Side-chain changes in a minibinder against translation initiation factor IF-3

This site poses a problem of mixed chemistry. A helix rich in basic and aromatic side chains lies beside acidic groups and partly nonpolar loops, and a binder must compensate for the water it displaces from each. The target is translation initiation factor IF-3 from a Verrucomicrobiota bacterium, possibly a single domain of it.

Target sequence: MKARVNLQIRAPEVRLVSENGKDLGLFSREQALEMVRRRGEDLVEIGPEAVPPVCQMIDYGKYRYRLQEARKGRSAT

The starting binder has 76 residues and forms two helices joined by a loop: MSEEEERRVREEYTREAIRRLKRKLRTGAEFAERRIRRGDDPDEVLEDFVEDAIQIAVSTAELYEAKYEEWKRRRQ

A model of the two together, with the target as the first chain:
Amino acid sequence: MKARVNLQIRAPEVRLVSENGKDLGLFSREQALEMVRRRGEDLVEIGPEAVPPVCQMIDYGKYRYRLQEARKGRSAT
Amino acid sequence: MSEEEERRVREEYTREAIRRLKRKLRTGAEFAERRIRRGDDPDEVLEDFVEDAIQIAVSTAELYEAKYEEWKRRRQ
Repeated sequence: MKARVNLQIRAPEVRLVSENGKDLGLFSREQALEMVRRRGEDLVEIGPEAVPPVCQMIDYGKYRYRLQEARKGRSAT
Repeated sequence: MSEEEERRVREEYTREAIRRLKRKLRTGAEFAERRIRRGDDPDEVLEDFVEDAIQIAVSTAELYEAKYEEWKRRRQ
């Protein structure tokens, strides 16, 4: 399943992580969206099952590329 | 008038959305090229790129529509 991006994220509060996975803490949905807008990045819901959900500040294309790299790394043993 | 001002602001936000979309599509294309160079299946690369491009375009349009609506709300 594809991760929710930007306004597709519905939770009112999110746990925000940096592009490199550093925990930035808890932010409202609106605060997180404004932060990524200013940086030209995207808000990607990488952990939808967490409470609050974990969202990453990252370019969506880069997120997808890293995900595809991880899948190949597992397969390549 | 008020309608003319709204149009000019709408145009400004639209231009910003287009600039953002161009940059993000270029970034996605660069990653797709990298996948090809490392030997990923080119059919998968293209499918992923197209799918990702659609998501990027939709999410960009949503962000800038919301920004314009926020501007309108503040004027009321």

All structures and binding outcomes here come from computation, and none is measured in the laboratory. Each step changes the binder and compares the result with the incumbent, the best design up to that point. Target residues are labelled as such, and all others belong to the binder.

Step 1. Alanine in place of Phe31, with glycine in place of Leu63, gives a far poorer predicted binder. In the starting design, Phe31 on the first helix rests against target Gly61, Lys62 and Tyr65, while Leu63 on the second covers target Asn6 and Leu7. The variant cannot be placed reliably on the target. Both changes remove nonpolar surface, and glycine may also weaken the helix, so the cause cannot be assigned to either alone.

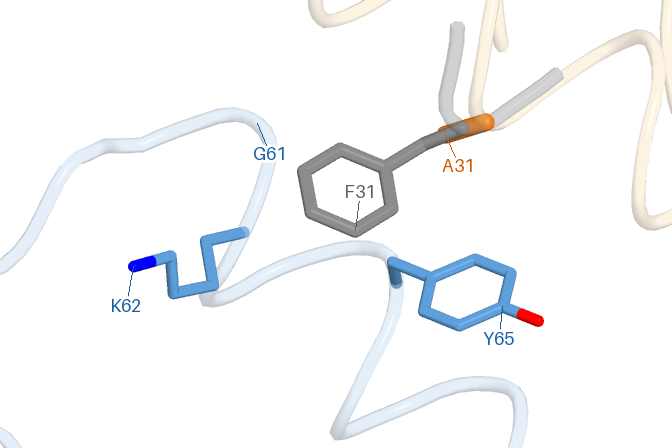
Alanine in place of Phe31 near target Gly61, Lys62 and Tyr65, with the old side chain gray, the new one orange and target residues blue. Throughout, dashed lines are the polar contacts of just the one model drawn; the discussion ignores those that don't recur across predictions.

Step 2. With phenylalanine in place of Arg20, methionine in place of Glu51, leucine in place of Glu62 and phenylalanine in place of Leu63, predicted affinity is far lower. Arg20 ordinarily forms a salt bridge with target Asp42 and a hydrogen bond to the backbone of target Glu41, and Glu51 pairs with target Lys2. Nonpolar replacements can do none of this, which may be why no dependable complex emerges. Glu62 only grazes target Leu7 and Gln8, and the effect of a ring at position 63 is unresolved.

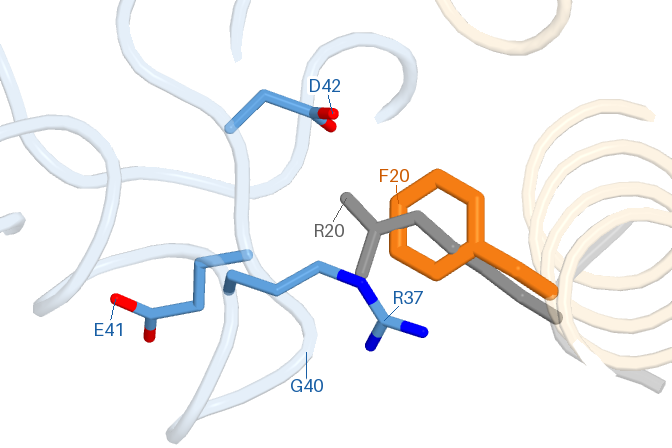
Phenylalanine in place of Arg20, shown with target Arg37, Gly40, Glu41 and Asp42.

Step 3. Methionine in place of Arg35 and tryptophan in place of Gln55 are together computed to be strongly unfavorable. Met35 still lies against target Tyr65 and Gln68 but lacks arginine's hydrogen bond to the latter. Trp55, on the second helix, retains contact with target Val5 and Tyr60 but gives up the hydrogen bond to target Gln8. Packing apparently does not make up for the lost polar interactions.

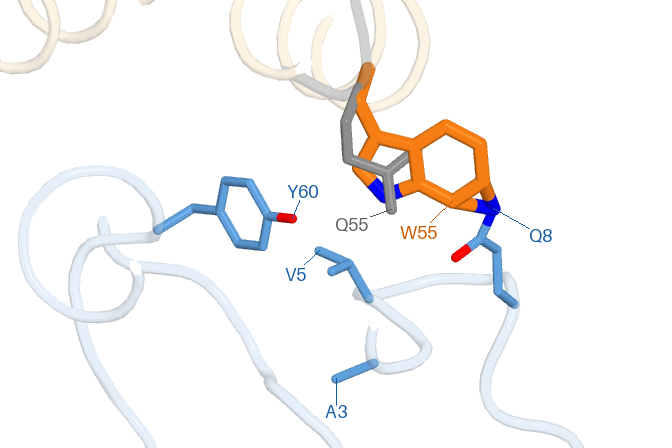
Tryptophan in place of Gln55, with target Ala3, Val5, Gln8 and Tyr60.

Step 4. The design with tyrosine in place of Arg34, valine in place of Gln55 and threonine in place of Ser59 ranks much worse. Arg34 lies along target Tyr65, whereas Tyr34 merely brushes target Glu69. Val55 keeps its nonpolar neighbors but cannot hydrogen-bond to target Gln8, and Thr59 gains contact with target Asn6. Phe31 also shifts from target Gly61 and Lys62 toward target Gln68, suggesting that the first helix sits differently.

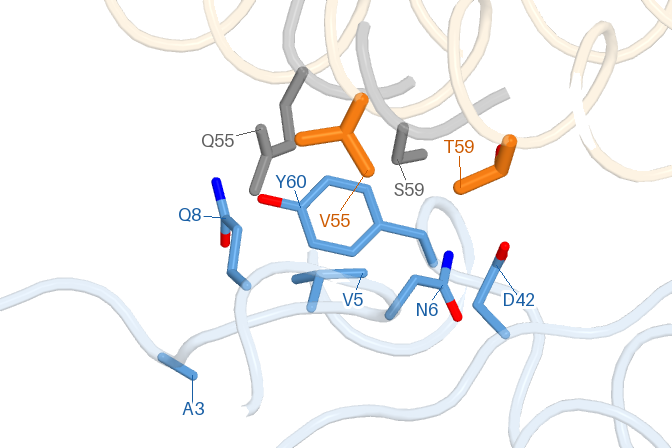
Valine in place of Gln55 and threonine in place of Ser59, near target Val5, Asn6, Gln8 and Tyr60.

Step 5. Glutamine in place of Phe31, combined with alanine in place of Glu51, is predicted to be highly damaging. The model finds no trustworthy binding arrangement. A polar amide is probably a poor substitute for the ring beside target Tyr65, and alanine cannot pair with target Lys2. Either loss could be responsible.

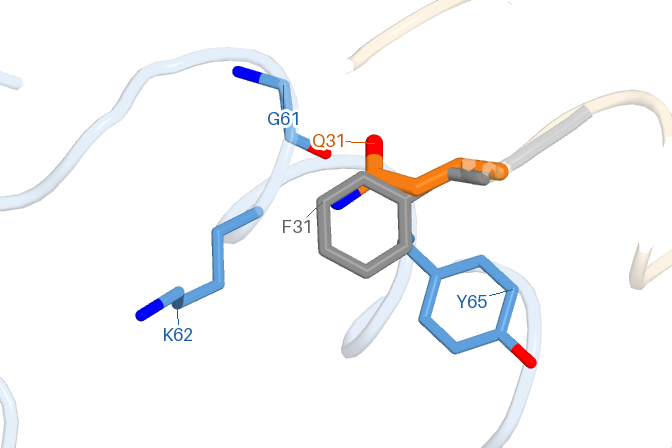
Glutamine in place of Phe31, beside target Gly61, Lys62 and Tyr65.

Step 6. Predicted affinity is much lower with glutamine in place of Arg20 and tyrosine in place of Ile56. The binder's position again becomes uncertain. Glutamine can donate hydrogen bonds but has no charge to offer target Asp42. Ile56 sits against target Tyr60, where a larger ring may not fit.

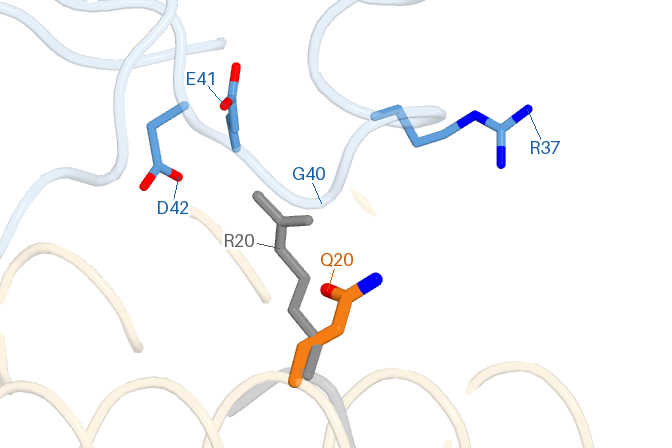
Glutamine in place of Arg20 near target Gly40, Glu41 and Asp42, with the variant superimposed on the earlier design's pose.

Step 7. Tyrosine in place of Phe31, valine in place of Arg34, phenylalanine in place of Arg38 and serine in place of Asp48 yield a much poorer predicted binder. All these positions face the target's basic helix. Arg38 hydrogen-bonds to target Tyr65 and pairs with target Glu69, while Asp48 pairs with target Arg64 and hydrogen-bonds to target Gln68. Removing these charges while altering the packing around target Tyr65 plausibly explains why no convincing complex forms.

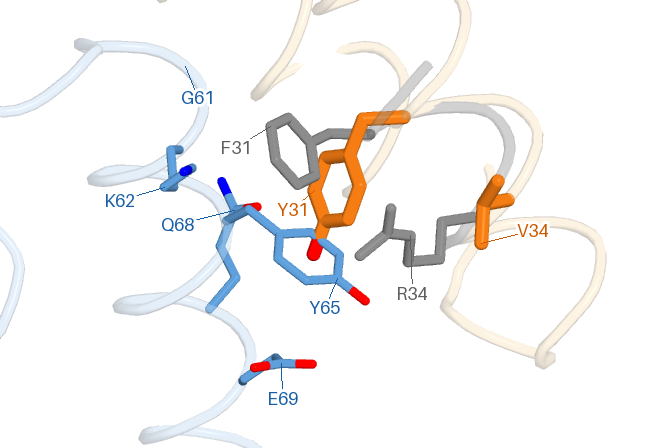
Tyrosine in place of Phe31 and valine in place of Arg34 near target Lys62, Tyr65 and Glu69, with the variant overlaid on the earlier design's pose.

Step 8. With leucine in place of Arg34 and glutamate in place of Gln55, the design ranks worse. The binder adopts a different pose, in which Leu34 meets target Gln31 and Glu55 hydrogen-bonds to target Ser18 and Asn20. These contacts lie outside the original site, so they say little about how either side chain would fit there. The starting design remains the incumbent.

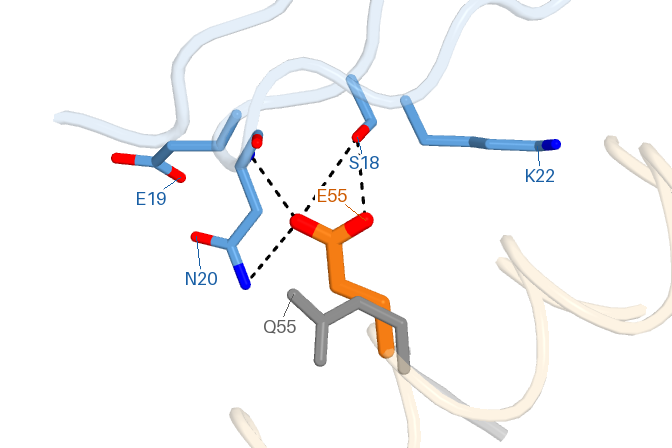
Glutamate in place of Gln55 near target Ser18, Glu19 and Asn20, with the earlier binder laid onto the variant's pose.

Step 9. Arginine in place of Lys22 and glutamate in place of Lys67 are computed to be favorable. Lys67, on the second helix, sits near the like charge of target Arg37, and Glu67 turns that repulsion into a salt bridge. This is the likelier source of the gain, since position 22 has no lasting target contact in either form, although the changes are not tested apart. Elsewhere, Ser59 settles against target Val5 and Arg20 comes near target Arg37. Both changes enter the incumbent.

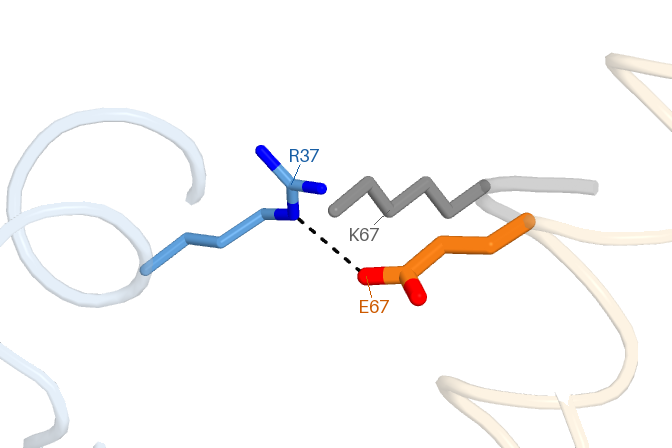
Glutamate in place of Lys67, with target Arg37.

Step 10. Tyrosine in place of Arg38, with glutamate in place of Asp40, is predicted to be tolerated, ranking about level with the incumbent. Tyr38 gives up the salt bridge to target Glu69, but it also removes a positive charge near target Arg74 and rests against that residue. In the binder's loop, the longer Glu40 contacts target Lys72 more fully and pairs with target Arg74. Gains and losses may cancel, and neither change is kept.

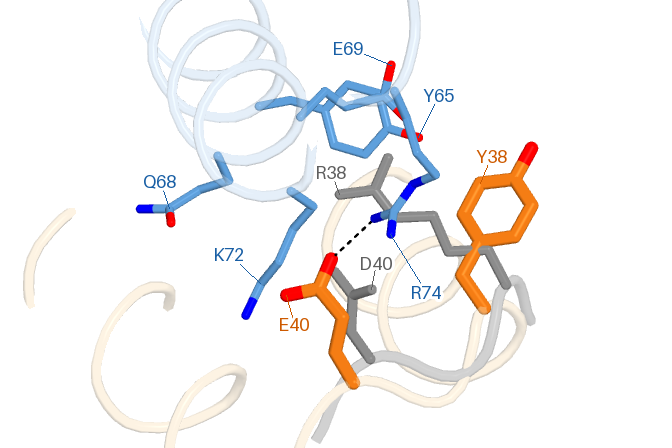
Tyrosine in place of Arg38 and glutamate in place of Asp40, near target Glu69, Lys72 and Arg74.

Step 11. The variant carrying tyrosine in place of Lys24 and isoleucine in place of Glu51 ranks far worse. Lys24, on the first helix, bridges target Asp42 and Asp59 and hydrogen-bonds to the backbone of target Gly40. Tyrosine leaves this acidic patch without that positive partner, while isoleucine removes the acid next to target Lys2. Either could account for the lack of a well-defined complex.

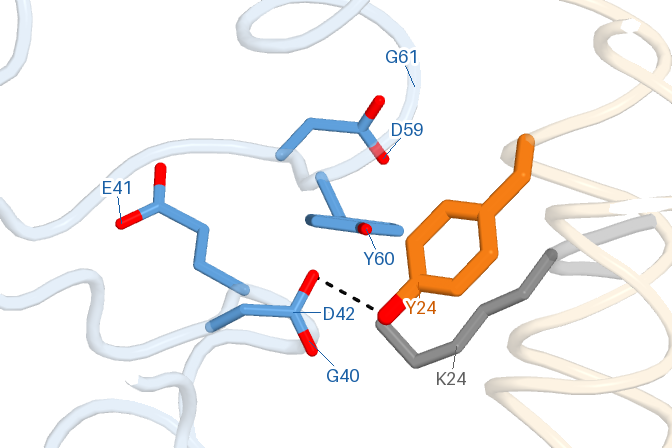
Tyrosine in place of Lys24, with target Gly40, Asp42 and Asp59.

Step 12. Predicted affinity is higher with alanine in place of Val9, lysine in place of Arg38 and isoleucine in place of Val50. Lys38 preserves the salt bridge to target Glu69, hydrogen-bonds to target Tyr65 and lies against target Arg74, despite their like charges. Ser59 trades its contact with target Val5 for a hydrogen bond to target Asn6. Positions 9 and 50 stay off the target but could affect the binder's own fold, so lysine cannot take sole credit. This design becomes the incumbent.

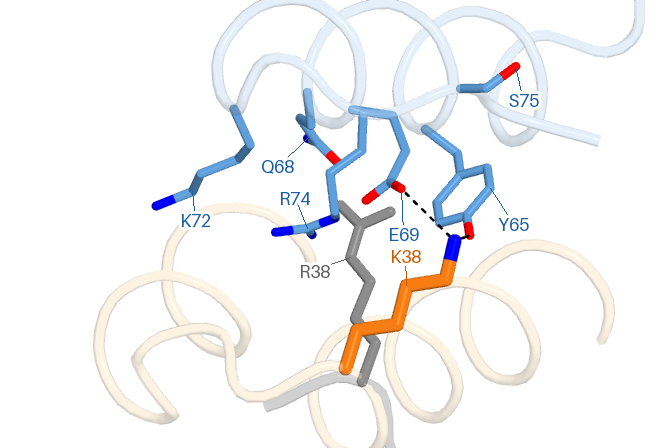
Lysine in place of Arg38, with target Tyr65, Glu69 and Arg74.

Step 13. Arginine in place of Lys24, tryptophan in place of both Phe31 and Asp52, and methionine in place of Glu62 are predicted to be severely damaging. No reliable placement is found. Asp52 pairs with target Lys2 and Arg64, which tryptophan cannot do, and the large rings may crowd the target helix. Arg24 conserves the charge at its position, but its own effect is hidden by the other changes.

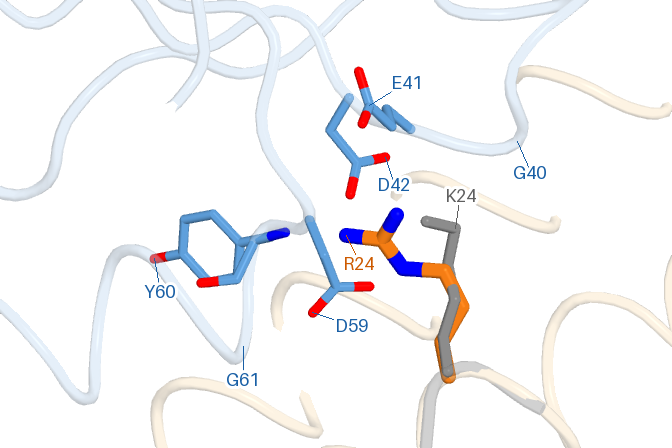
Arginine in place of Lys24 near target Gly40, Asp42 and Asp59, with the variant superimposed on the earlier design's pose.

Step 14. Leucine in place of Phe31, arginine in place of Lys38 and tryptophan in place of Asp48 make a far poorer predicted binder. Leu31 touches target Gly61 and Tyr65, and Arg38 keeps the polar links to target Tyr65 and Glu69. Asp48 lies against target Gln68, whereas Trp48 presses on target Arg64 and Tyr65. Arg35 loses its hydrogen bond to target Gln68, and Asp40 switches from target Arg74 to target Lys72. Since earlier incumbents carry Arg38, suspicion falls mainly on the other changes.

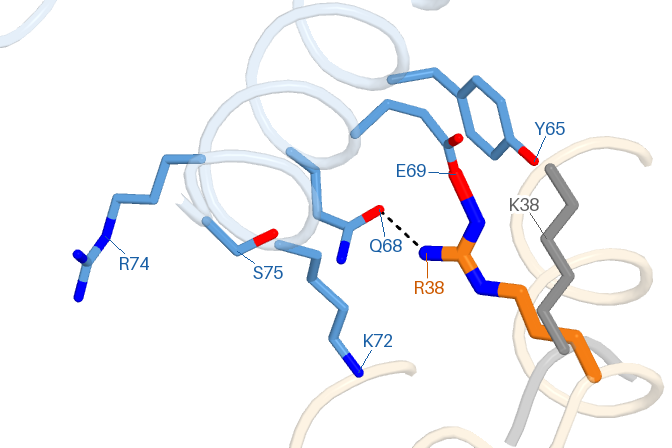
Arginine in place of Lys38, with target Tyr65, Glu69, Lys72 and Arg74.

Step 15. Alanine in place of Gly28, with leucine in place of Phe31, leaves predicted affinity about the same. Ala28 makes no persistent target contact, and Leu31 covers target Lys62 and Tyr65 without reaching target Gly61. The Lys24 salt bridge to target Asp59 and the Ser59 hydrogen bond to target Asn6 drop out. An aromatic ring thus seems dispensable at position 31, which points to Trp48 as the main liability in step 14. The incumbent is unchanged.

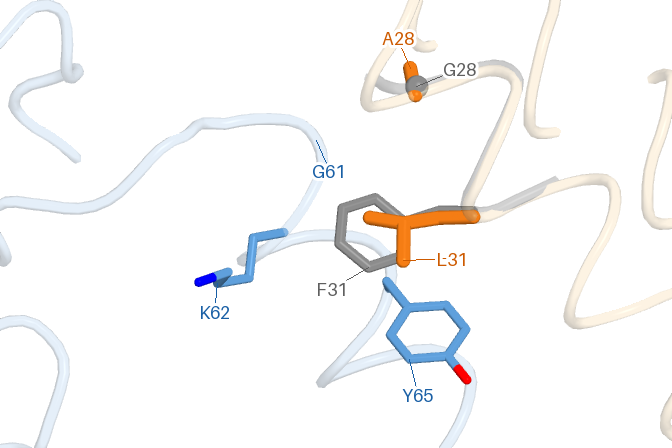
Leucine in place of Phe31 and alanine in place of Gly28, near target Gly61, Lys62 and Tyr65.

Step 16. Alanine in place of Thr14, leucine in place of both Phe31 and Ala61, and isoleucine in place of Tyr64 are together predicted to be advantageous. Leu31 again meets target Lys62 and Tyr65, and the other changed positions lie away from the interface. Asp52 gains a hydrogen bond to target Gln68, Asp40 contacts target Lys72 and Ser59 returns to target Val5, while Asp52 and Ile56 draw back from target Tyr60. These shifts do not clearly explain the gain, which may reflect altered packing within the binder. All the changes are carried forward.

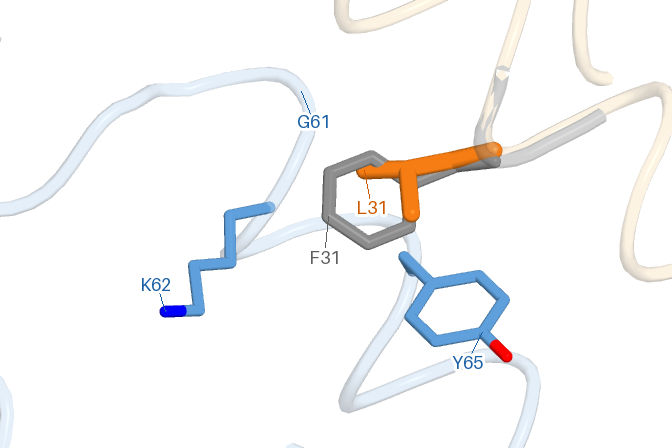
Leucine in place of Phe31, with target Gly61, Lys62 and Tyr65.

Step 17. Arginine in place of Glu11, glutamate in place of Arg34, alanine in place of Gln55 and serine in place of Ile56 are computed to be unfavorable. Position 11 is off the interface, Glu34 still lies on target Tyr65, and position 56 only skims target Tyr60 before and after. The clearest loss is at Ala55, which gives up contact with target Val5 and the hydrogen bonds to target Gln8 and the backbone of target Ala3. That is a plausible cause, though not an isolated one, and the incumbent stands.

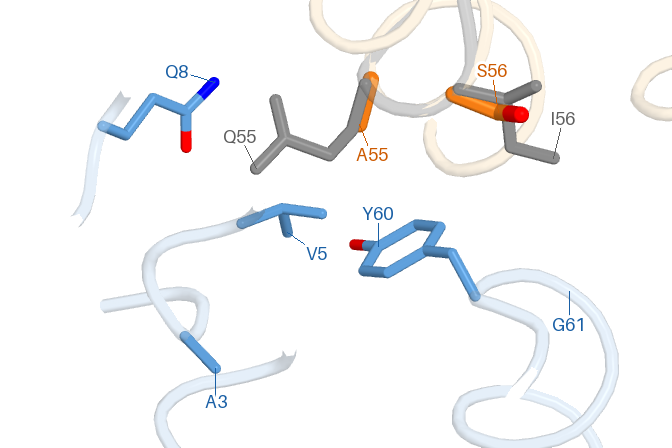
Alanine in place of Gln55 and serine in place of Ile56, near target Ala3, Val5, Gln8 and Tyr60.

The best design overall is that of step 16, which also carries the changes from steps 9 and 12. It ranks far better than the start, and its interface is predicted with confidence.

Final sequence: MSEEEERRAREEYAREAIRRLRRKLRTGAELAERRIRKGDDPDEVLEDFIEDAIQIAVSTLELIEAEYEEWKRRRQ

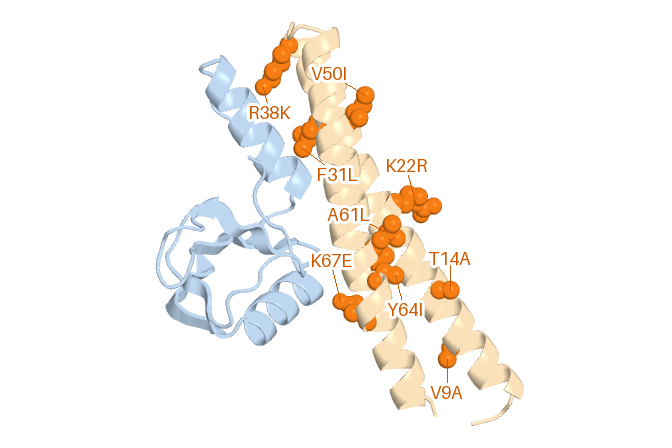
The whole final complex, with the target pale blue, the binder pale orange and the side chains that differ from the start as orange spheres.

The predictions favor a binder that matches this target's charges patch by patch. On the first helix, Lys24 serves target Asp42 and Asp59, and Lys38 serves target Glu69 and Tyr65. Acids at binder positions 40, 44, 48, 51 and 52 meet target Arg74, Lys72, Arg71, Lys2 and Arg64. An acid also appears preferable to lysine at position 67, near target Arg37, although that salt bridge is not among the final design's main contacts.

For packing, the predictions favor leucine or phenylalanine at position 31, alongside Arg34 and Arg35 around target Tyr65, and Leu63 against target Asn6 and Leu7. Position 55 appears to suit glutamine, which both covers target Val5 and Tyr60 and hydrogen-bonds to target Ala3 and Gln8. Every variant that replaces it ranks worse.

The changes to avoid, on these predictions, are removing the charge at positions 20, 24 or 51, putting bulky rings at 48, 52, 55 or 56, and stripping nonpolar surface from 31 or 63. Because every step combines changes, these preferences are inferred from patterns across variants and are not established for any single residue.